# Reading a nanobody interface, one mutation at a time

A tyrosine on one strand of the target offers a binder both an aromatic ring to lean on and a hydroxyl for hydrogen bonding. Nearby lie hydrophobic side chains, exposed loop backbone and several arginines. The target is a 2'-5' RNA ligase family protein from Burkholderiales, and the binder is a 122-residue nanobody.

Target sequence: MQTLYTLAYPFLAPDDAARIEAIRQAYDPRHRTVPPHFTLVFGCSAVPNSAYTTHVRGVCRAMPPLRFVCRRAMPWFEREGLAYLFLVPDEGYGDLCRLHDALNGGVLAPHLRRDIPFVPHITIGAGPDRRAVRDWSREVNRRPLEIAGSVAALTIATAKADGVSDLVRLPLAGSDSVARLRP

Starting nanobody: QVQLQESGGGSVQAGGSLTLSCAASGYTKSIYMDGWFRQAPGKENEGVAAIVVGDGSTTYADSVKGRFTISRDNAKDTVYLRMNSLKPEDTAIYYCASIEYPGFGRRDYYYWGQGTQVTVSS

Structure prediction before any mutation:
Amino acid sequence: MQTLYTLAYPFLAPDDAARIEAIRQAYDPRHRTVPPHFTLVFGCSAVPNSAYTTHVRGVCRAMPPLRFVCRRAMPWFEREGLAYLFLVPDEGYGDLCRLHDALNGGVLAPHLRRDIPFVPHITIGAGPDRRAVRDWSREVNRRPLEIAGSVAALTIATAKADGVSDLVRLPLAGSDSVARLRP
Amino acid sequence: QVQLQESGGGSVQAGGSLTLSCAASGYTKSIYMDGWFRQAPGKENEGVAAIVVGDGSTTYADSVKGRFTISRDNAKDTVYLRMNSLKPEDTAIYYCASIEYPGFGRRDYYYWGQGTQVTVSS
């Protein structure tokens, strides 16, 4: 069975998307391998693709689009390994957590690592040097951040040698409706 | 299962050079980076260098920049750390790691080698 991921590629204003991409080009060695994203289901190889997709589609049909705002780059240090630079939303955090919880129910519930709390984030940097990542955080935060975005769809992806391969895009409830057009 | 085997450690005089190798087996498509990490006695694990498997992009700790070079032979799934101008403060156990993308709860999952000792005498 393939290892499957469920990602959210957020909608961002063009200036915000360009700013995030500039930060990622400077600080994230993965910037060429995967676009900016939230990870909502982390690697699952225990469920057949069809059952996985049916489950995620069911969640998408029941869950509305969400909005979020990120206002600060945050350094993230683990005991071992690389240091990271994250955008963690201060608005929309709860909605992302609820979406995560819904996705990791049903057929996926037995495969959720409950000993590790979920923290929604977009990775914008990674490197071996914690001091450098702290300096990156200070540099990024010197200009005010107000990165407002939305999640209107989820993507099921699988791993490839230099990133992920998107398999299917599943709109959240009402996000593909023509009835929601502006006046 | 990813398995990593370091080699090439040893003793060298300050100013000398060593090249470490890390042979990997059981690589999966979700391994996106390899890295070298080190731990000196009484100190925390620190990152030294990392390389993206796909496009070969590298990143280095400031303390080794210009002296150390990470490289990868994609055909052999082998990662190298060429260490030049070695200093006594480079003395440590060096570990290679393969970094799986993205790991649950930790964003990345790390597979570690057993370590190889590098000793730099003045």
């Amino acid at each position: 069975m393939q290892t499957l991921y469920t990602l959210a590629y957020p909608f961002l204003a063009p200036d915000d998307a360009a700013r995030i991409e500039a930060i990622r080009q400077a600080y994230d060695p993965r910037h060429r391998t995967v676009p900016p994203h939230f990870t909502l289901v982390f690697g699952c190889s225990a469920v057949p693709n069809s059952a996985y997709t049916t489950h995620v589609r069911g969640v998408c049909r029941a869950m509305p689009p969400l909005r979020f705002v990120c206002r600060r780059a945050m350094p993230w240090f683990e005991r071992e390994g690389l240091a990271y630079l994250f955008l963690v939303p201060d608005e929309g955090y709860g909605d992302l957590c609820r979406l995560h919880d819904a996705l990791n129910g049903g057929v996926l519930a037995p495969h959720l690592r409950r000993d590790i709390p979920f923290v929604p984030h977009i990775t914008i940097g990674a490197g071996p040097d914690r001091r450098a990542v702290r300096d990156w955080s200070r540099e990024v935060n010197r200009r005010p951040l107000e990165i407002a975005g939305s999640v209107a769809a989820l993507t099921i992806a699988t791993a490839k040698a230099d990133g992920v391969s998107d398999l299917v895009r599943l709109p959240l409830a009402g996000s593909d409706s023509v009835a929601r057009l502006r006046p | 299962q990813v398995q990593l085997q370091e080699s090439g450690g040893g003793s060298v005089q300050a100013g000398g050079s060593l090249t470490l190798s890390c042979a990997a087996s059981g690589y999966t498509k979700s391994i996106y980076m390899d890295g070298w990490f080190r731990q000196a006695p009484g100190k925390e694990n620190e990152g030294v260098a990392a390389i993206v498997v796909g496009d070969g992009s590298t990143t280095y700790a400031d303390s080794v920049k210009g002296r150390f070079t990470i490289s990868r032979d994609n055909a052999k799934d082998t990662v190298y750390l060429r260490m030049n101008s070695l200093k006594p403060e480079d003395t440590a156990i060096y570990y290679c790691a393969s970094i799986e993308y993205p790991g649950f709860g930790r964003r990345d999952y790390y597979y570690w080698g057993q370590g190889t000792q590098v000793t730099v005498s003045s």

All the complexes here are computer models, and every binding outcome is predicted from them rather than measured. Residues are numbered sequentially along each chain, without an antibody numbering scheme. Each design is compared with the parent sequence, meaning the best one so far.

## 1. D108I

D108I, in CDR3, is predicted to diminish binding sharply. The binder's Asp108 rests against target Tyr84 and hydrogen bonds to it. With isoleucine, the complex cannot be modeled reliably. A hydrocarbon side chain cannot accept a hydrogen bond, which probably accounts for the loss.

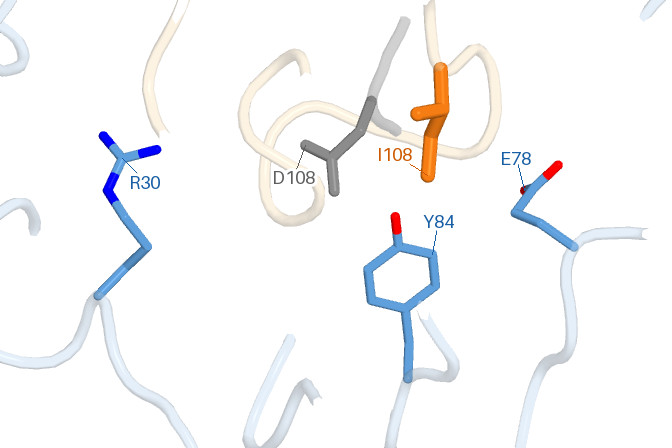
D108I beside target Arg30, Glu78 and Tyr84, with the old side chain gray, the new one orange and target residues blue. In every panel, a dashed line is a polar contact in that particular model; a bond that most other predictions lack is treated as absent in the text.

## 2. I99K

I99K is predicted to be strongly deleterious. Ile99, in CDR3, packs against target Leu82, whereas the lysine design yields no dependable binding arrangement. Burying a charge against leucine likely costs hydration and returns little.

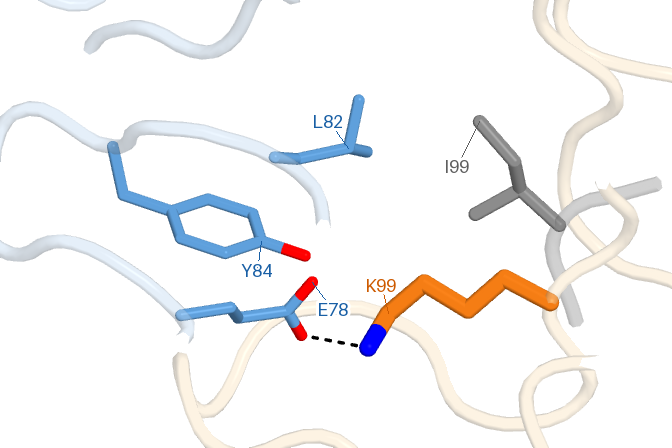
I99K with target Glu78, Leu82 and Tyr84.

## 3. F104L

The CDR3 mutation F104L is predicted to weaken binding. Phe104 lies against target Phe42, but leucine only grazes target Arg30, Phe86, His121 and Thr123. Binder Arg106 gains a salt bridge to target Glu78, while binder Phe37 leaves target Leu82. Leucine seems to give up the ring's contact without finding a firm replacement.

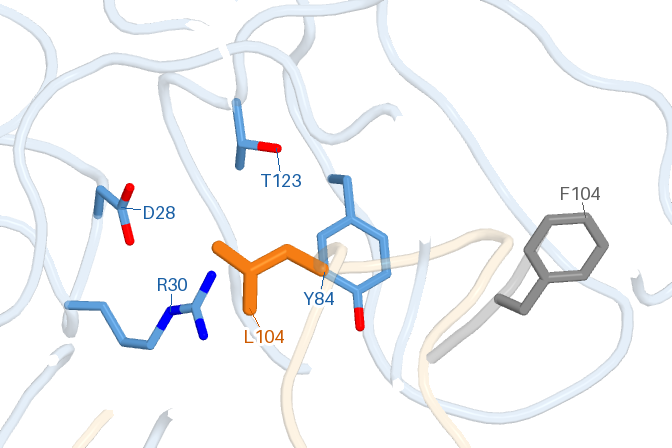
F104L near target Asp28, Arg30, Tyr84 and Thr123, with the old binder superimposed on the new pose.

## 4. R107H

R107H is predicted to be neutral, and the parent sequence is kept. Arg107, in CDR3, just brushes target Phe42, and histidine settles against target Ile116 instead. A new contact need not be a net gain.

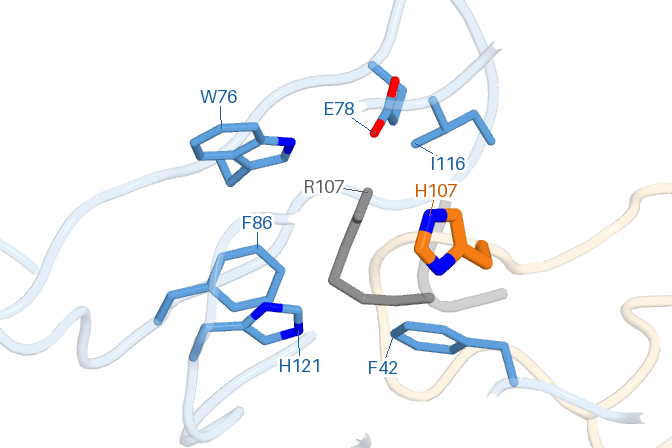
R107H among target Phe42, Trp76, Glu78, Phe86, Ile116 and His121.

## 5. Y110V

A large drop in binding is predicted for Y110V. Tyr110, in CDR3, covers target Gly81 and hydrogen bonds to target Tyr84 and the backbone of Leu82. The valine design has no trustworthy placement, plausibly because valine has neither the reach nor the hydroxyl.

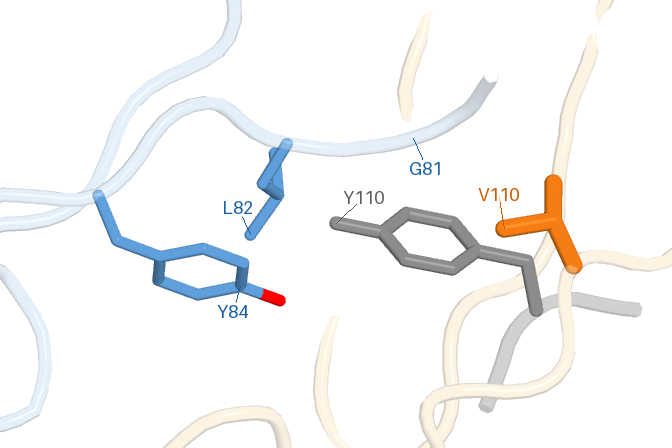
Y110V with target Gly81, Leu82 and Tyr84.

## 6. Y110M

Y110M is also predicted to weaken binding greatly, again without a reliable complex. Methionine is longer than valine, but cannot reproduce the flat ring over target Gly81 or the hydroxyl's bonding. Length alone appears insufficient.

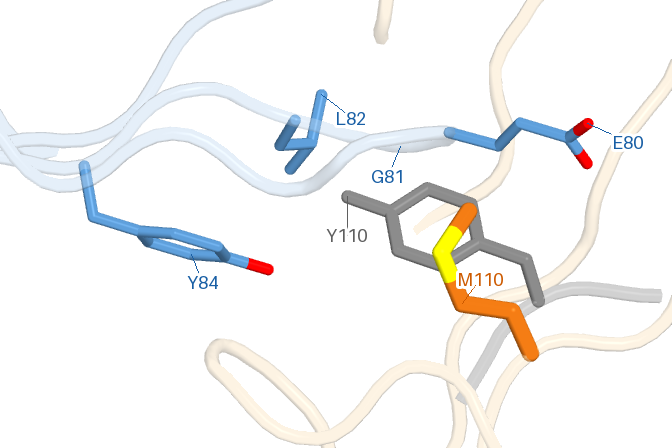
Y110M with target Glu80, Gly81, Leu82 and Tyr84.

## 7. G105R

G105R is predicted to be highly deleterious. Gly105 of CDR3 has no persistent contact with the target, yet arginine leaves the model without a convincing fit. The contacts do not explain this. Glycine may permit a turn, or leave room, that the loop needs.

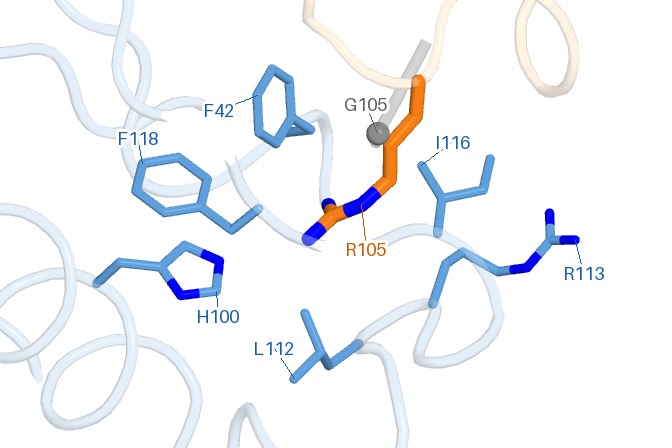
G105R near target Phe42, His100, Leu112, Arg113, Ile116 and Phe118.

## 8. Y101W

Y101W is predicted to boost binding, and it joins the parent sequence. Tyr101, in CDR3, touches target Val164 and bonds through its backbone to target Tyr5. Tryptophan spreads across target Ala159, Lys160 and Val164, and hydrogen bonds to the Lys160 backbone.

Binder Lys29 and Val53 also engage target Ala161, the former backbone to backbone, although binder Phe37 loses its packing on target Leu82. The broader indole, with its NH donor, seems to suit this edge and may help CDR1 and CDR2 settle beside it.

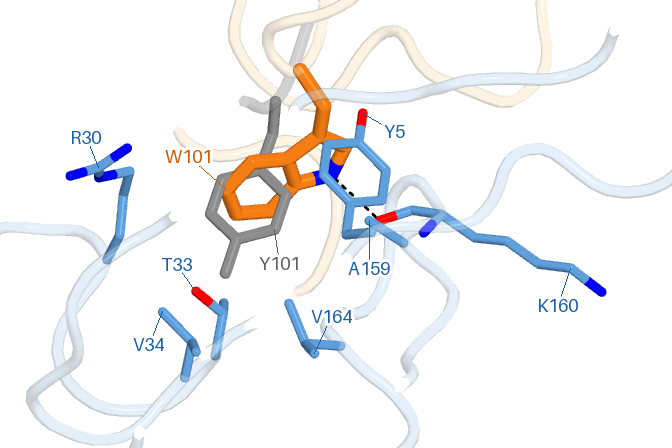
Y101W among target Tyr5, Arg30, Thr33, Val34, Ala159, Lys160 and Val164.

## 9. A50M

In CDR2, A50M is predicted to diminish binding. Ala50 scarcely reaches target Leu82, while methionine presses against target Pro29, Leu82, Gly127 and Pro128. The nanobody shifts and gains other contacts, including a salt bridge from its Glu44 to target Arg130. The added bulk may be pushing it out of a better fit.

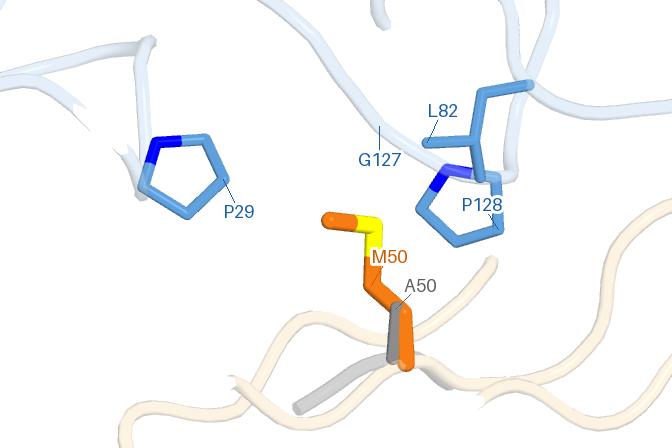
A50M with target Pro29, Leu82, Gly127 and Pro128.

## 10. G103I

G103I is predicted to weaken binding severely. Gly103, in CDR3, skims target Phe42 and Gly43, and isoleucine makes no lasting contact. The binder's Glu44 pairs with target Arg130, but its Gly54 loses a backbone hydrogen bond to target Ala161. A branched side chain may distort the loop.

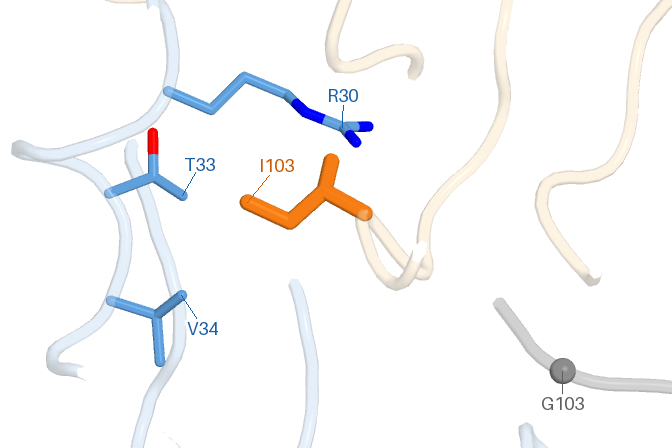
G103I near target Arg30, Thr33 and Val34, with the old binder overlaid on the new pose.

## 11. Y110Q

Y110Q is predicted to be very deleterious, and no credible complex emerges. Glutamine can hydrogen bond, yet apparently cannot stand in for tyrosine at target Gly81, Leu82 and Tyr84. The rigid ring may matter both for packing and for positioning the hydroxyl.

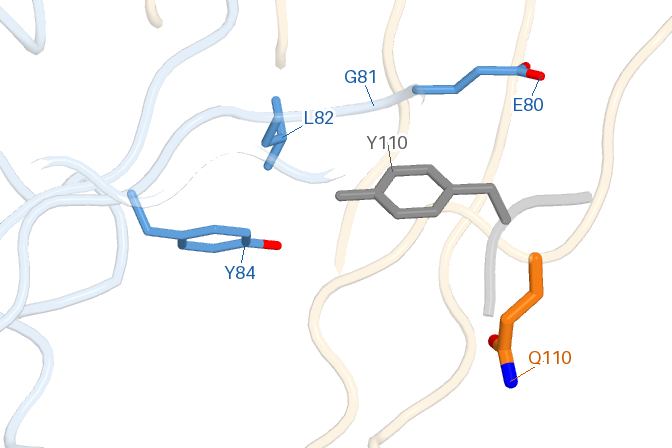
Y110Q beside target Glu80, Gly81, Leu82 and Tyr84, with the variant superimposed on the earlier design's pose.

## 12. Y32L

Binding is predicted to weaken with Y32L, in CDR1. Tyr32 both packs against target Arg30 and hydrogen bonds to it. Leucine makes only glancing contact with that arginine and the stretch from target Ala159 to Val164. The nanobody moves, gaining contacts through framework Phe37 and Glu44 but losing the bond from its Lys29 to target Ala161. A polar aromatic is probably the better partner for arginine's flat, charged end.

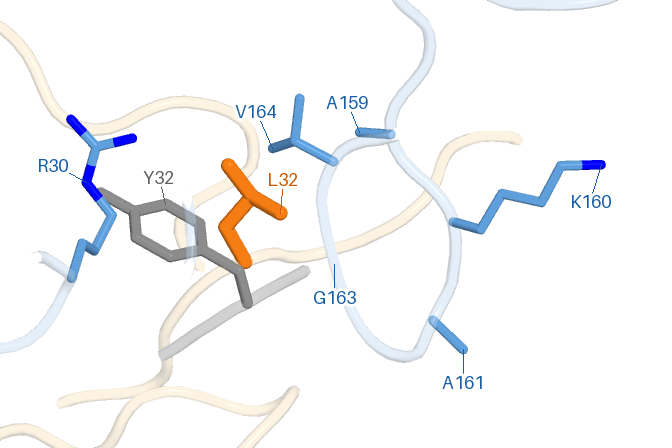
Y32L with target Arg30, Ala159, Lys160, Ala161, Gly163 and Val164.

## 13. S57D

S57D is predicted to diminish binding steeply. Ser57, in CDR2, hydrogen bonds to target Arg32, and the aspartate design cannot be placed with confidence. The old contact does not explain this, since an acid might suit arginine. Repulsion from the binder's own Asp55 is one possibility.

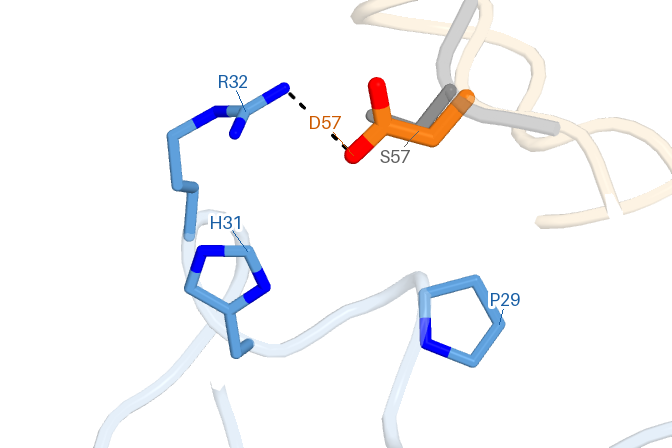
S57D with target Pro29, His31 and Arg32.

## 14. V52D

V52D is predicted to be strongly deleterious. Val52, in CDR2, packs against target Pro29, whereas aspartate forms a salt bridge with target Arg30. That arginine loses its hydrogen bond to binder Tyr32 and its packing with binder Met33, and the bond from binder Gly54 to target Ala161 also disappears. Despite gains elsewhere, the new ion pair seems to disrupt more than it supplies.

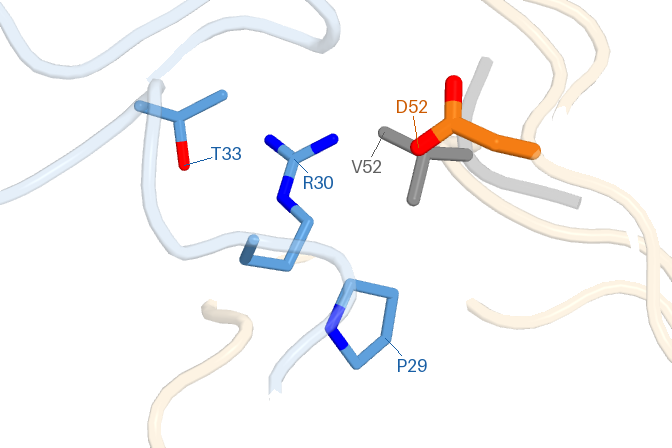
V52D with target Pro29, Arg30 and Thr33.

## 15. D55E

Even the conservative D55E is predicted to weaken binding. Both acids at this CDR2 position form a salt bridge with target Arg32, but with glutamate, neighboring binder Gly54 loses its backbone bond to target Ala161. The extra methylene may force the loop to adjust.

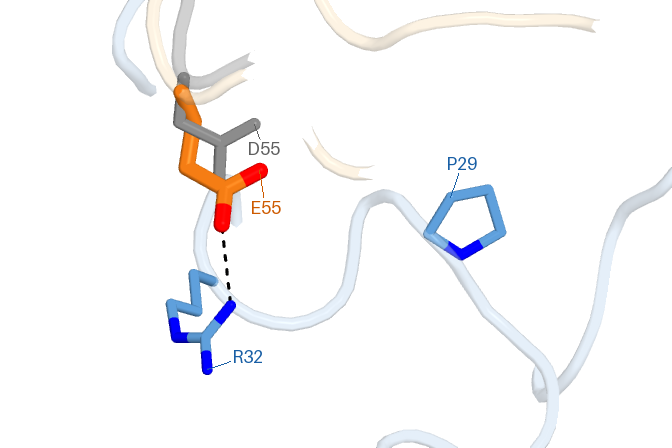
D55E with target Pro29 and Arg32.

## 16. Y110L

Y110L is predicted to diminish binding drastically, with no reliable model of the complex. Like valine, methionine and glutamine, leucine lacks the combination of ring and hydroxyl that tyrosine brings to target Gly81, Leu82 and Tyr84.

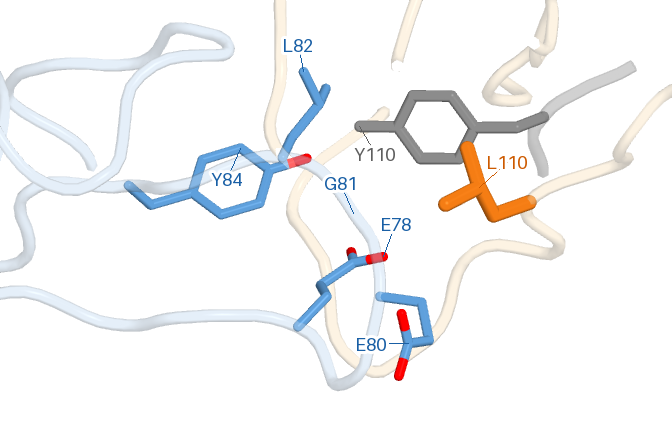
Y110L with target Glu78, Glu80, Gly81, Leu82 and Tyr84.

## 17. F104Q

F104Q is predicted to strengthen binding greatly, and it is carried forward. In the parent sequence, which now contains Trp101, Phe104 only brushes target Gly43, His111 and Arg113. Glutamine packs against His111 and hydrogen bonds to the Gly43 backbone.

The rest of CDR3 gains too: Trp101 meets target Thr33, Arg106 bonds to the backbone of target Arg113, and Arg107 rests on target Glu78. An amide can satisfy exposed backbone as phenylalanine and leucine cannot, which may explain the result, although leucine was tried in an earlier parent sequence.

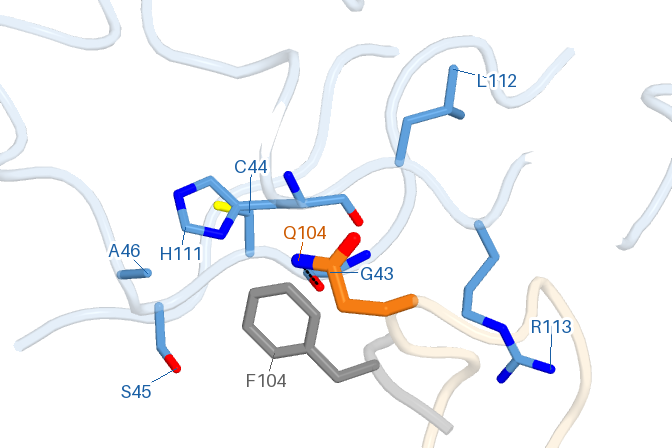
F104Q among target Gly43, Cys44, Ser45, Ala46, His111, Leu112 and Arg113.

## 18. S57K

S57K is predicted to be neutral and is not retained. Binder Ser57 now lies against target Pro29, as does lysine, and binder Gln104 adds a backbone bond to target Gly43. Since lysine is tolerated, aspartate's effect here more likely reflects negative charge or shape than size.

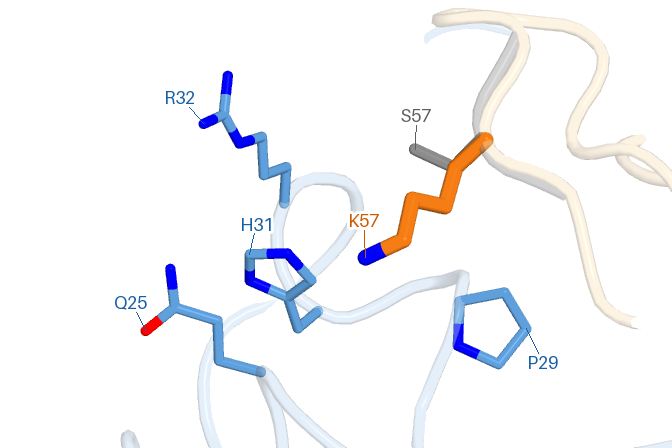
S57K with target Gln25, Pro29, His31 and Arg32.

## What the predictions favor

The best design combines Y101W and F104Q. Its interface is modeled with confidence, and it is predicted to bind far better than the starting nanobody.

Final nanobody: QVQLQESGGGSVQAGGSLTLSCAASGYTKSIYMDGWFRQAPGKENEGVAAIVVGDGSTTYADSVKGRFTISRDNAKDTVYLRMNSLKPEDTAIYYCASIEWPGQGRRDYYYWGQGTQVTVSS

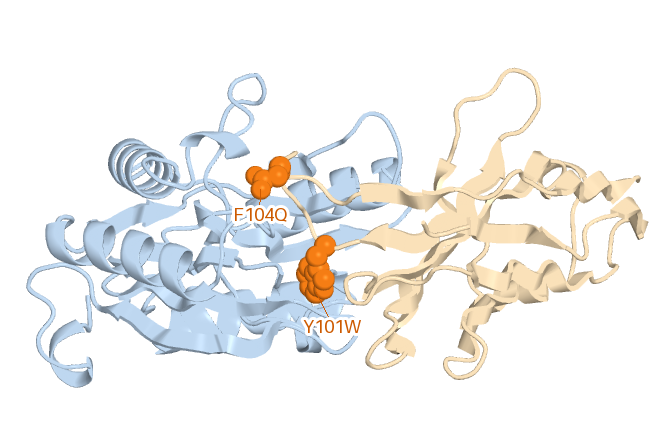
The final complex, with the target pale blue, the binder pale orange and side chains that differ from the start as orange spheres.

In CDR3, the predictions favor hydrophobic Ile99 against target Leu82, Asp108 bonded to target Tyr84, and Tyr110 covering target Gly81 while bonding to the Leu82 backbone. They also favor a broad indole at binder position 101, facing target Ala159, Lys160 and Val164, and an amide at 104 for the backbone of target Gly43.

In CDR1 and CDR2, they favor Tyr32 against target Arg30, nonpolar Val52 on target Pro29, and the shorter acid at 55, with the backbone bonds to target Ala161 intact. Binder positions 57 and 107 allow some variation.

The changes to avoid, by these models, are bulk at binder Ala50, Gly103 and Gly105, charge at 52 or 99, aspartate at 57, and loss of the tyrosines at 32 and 110 or the aspartate at 108. An added salt bridge or extra packing is no predicted gain if it unsettles the fit around it.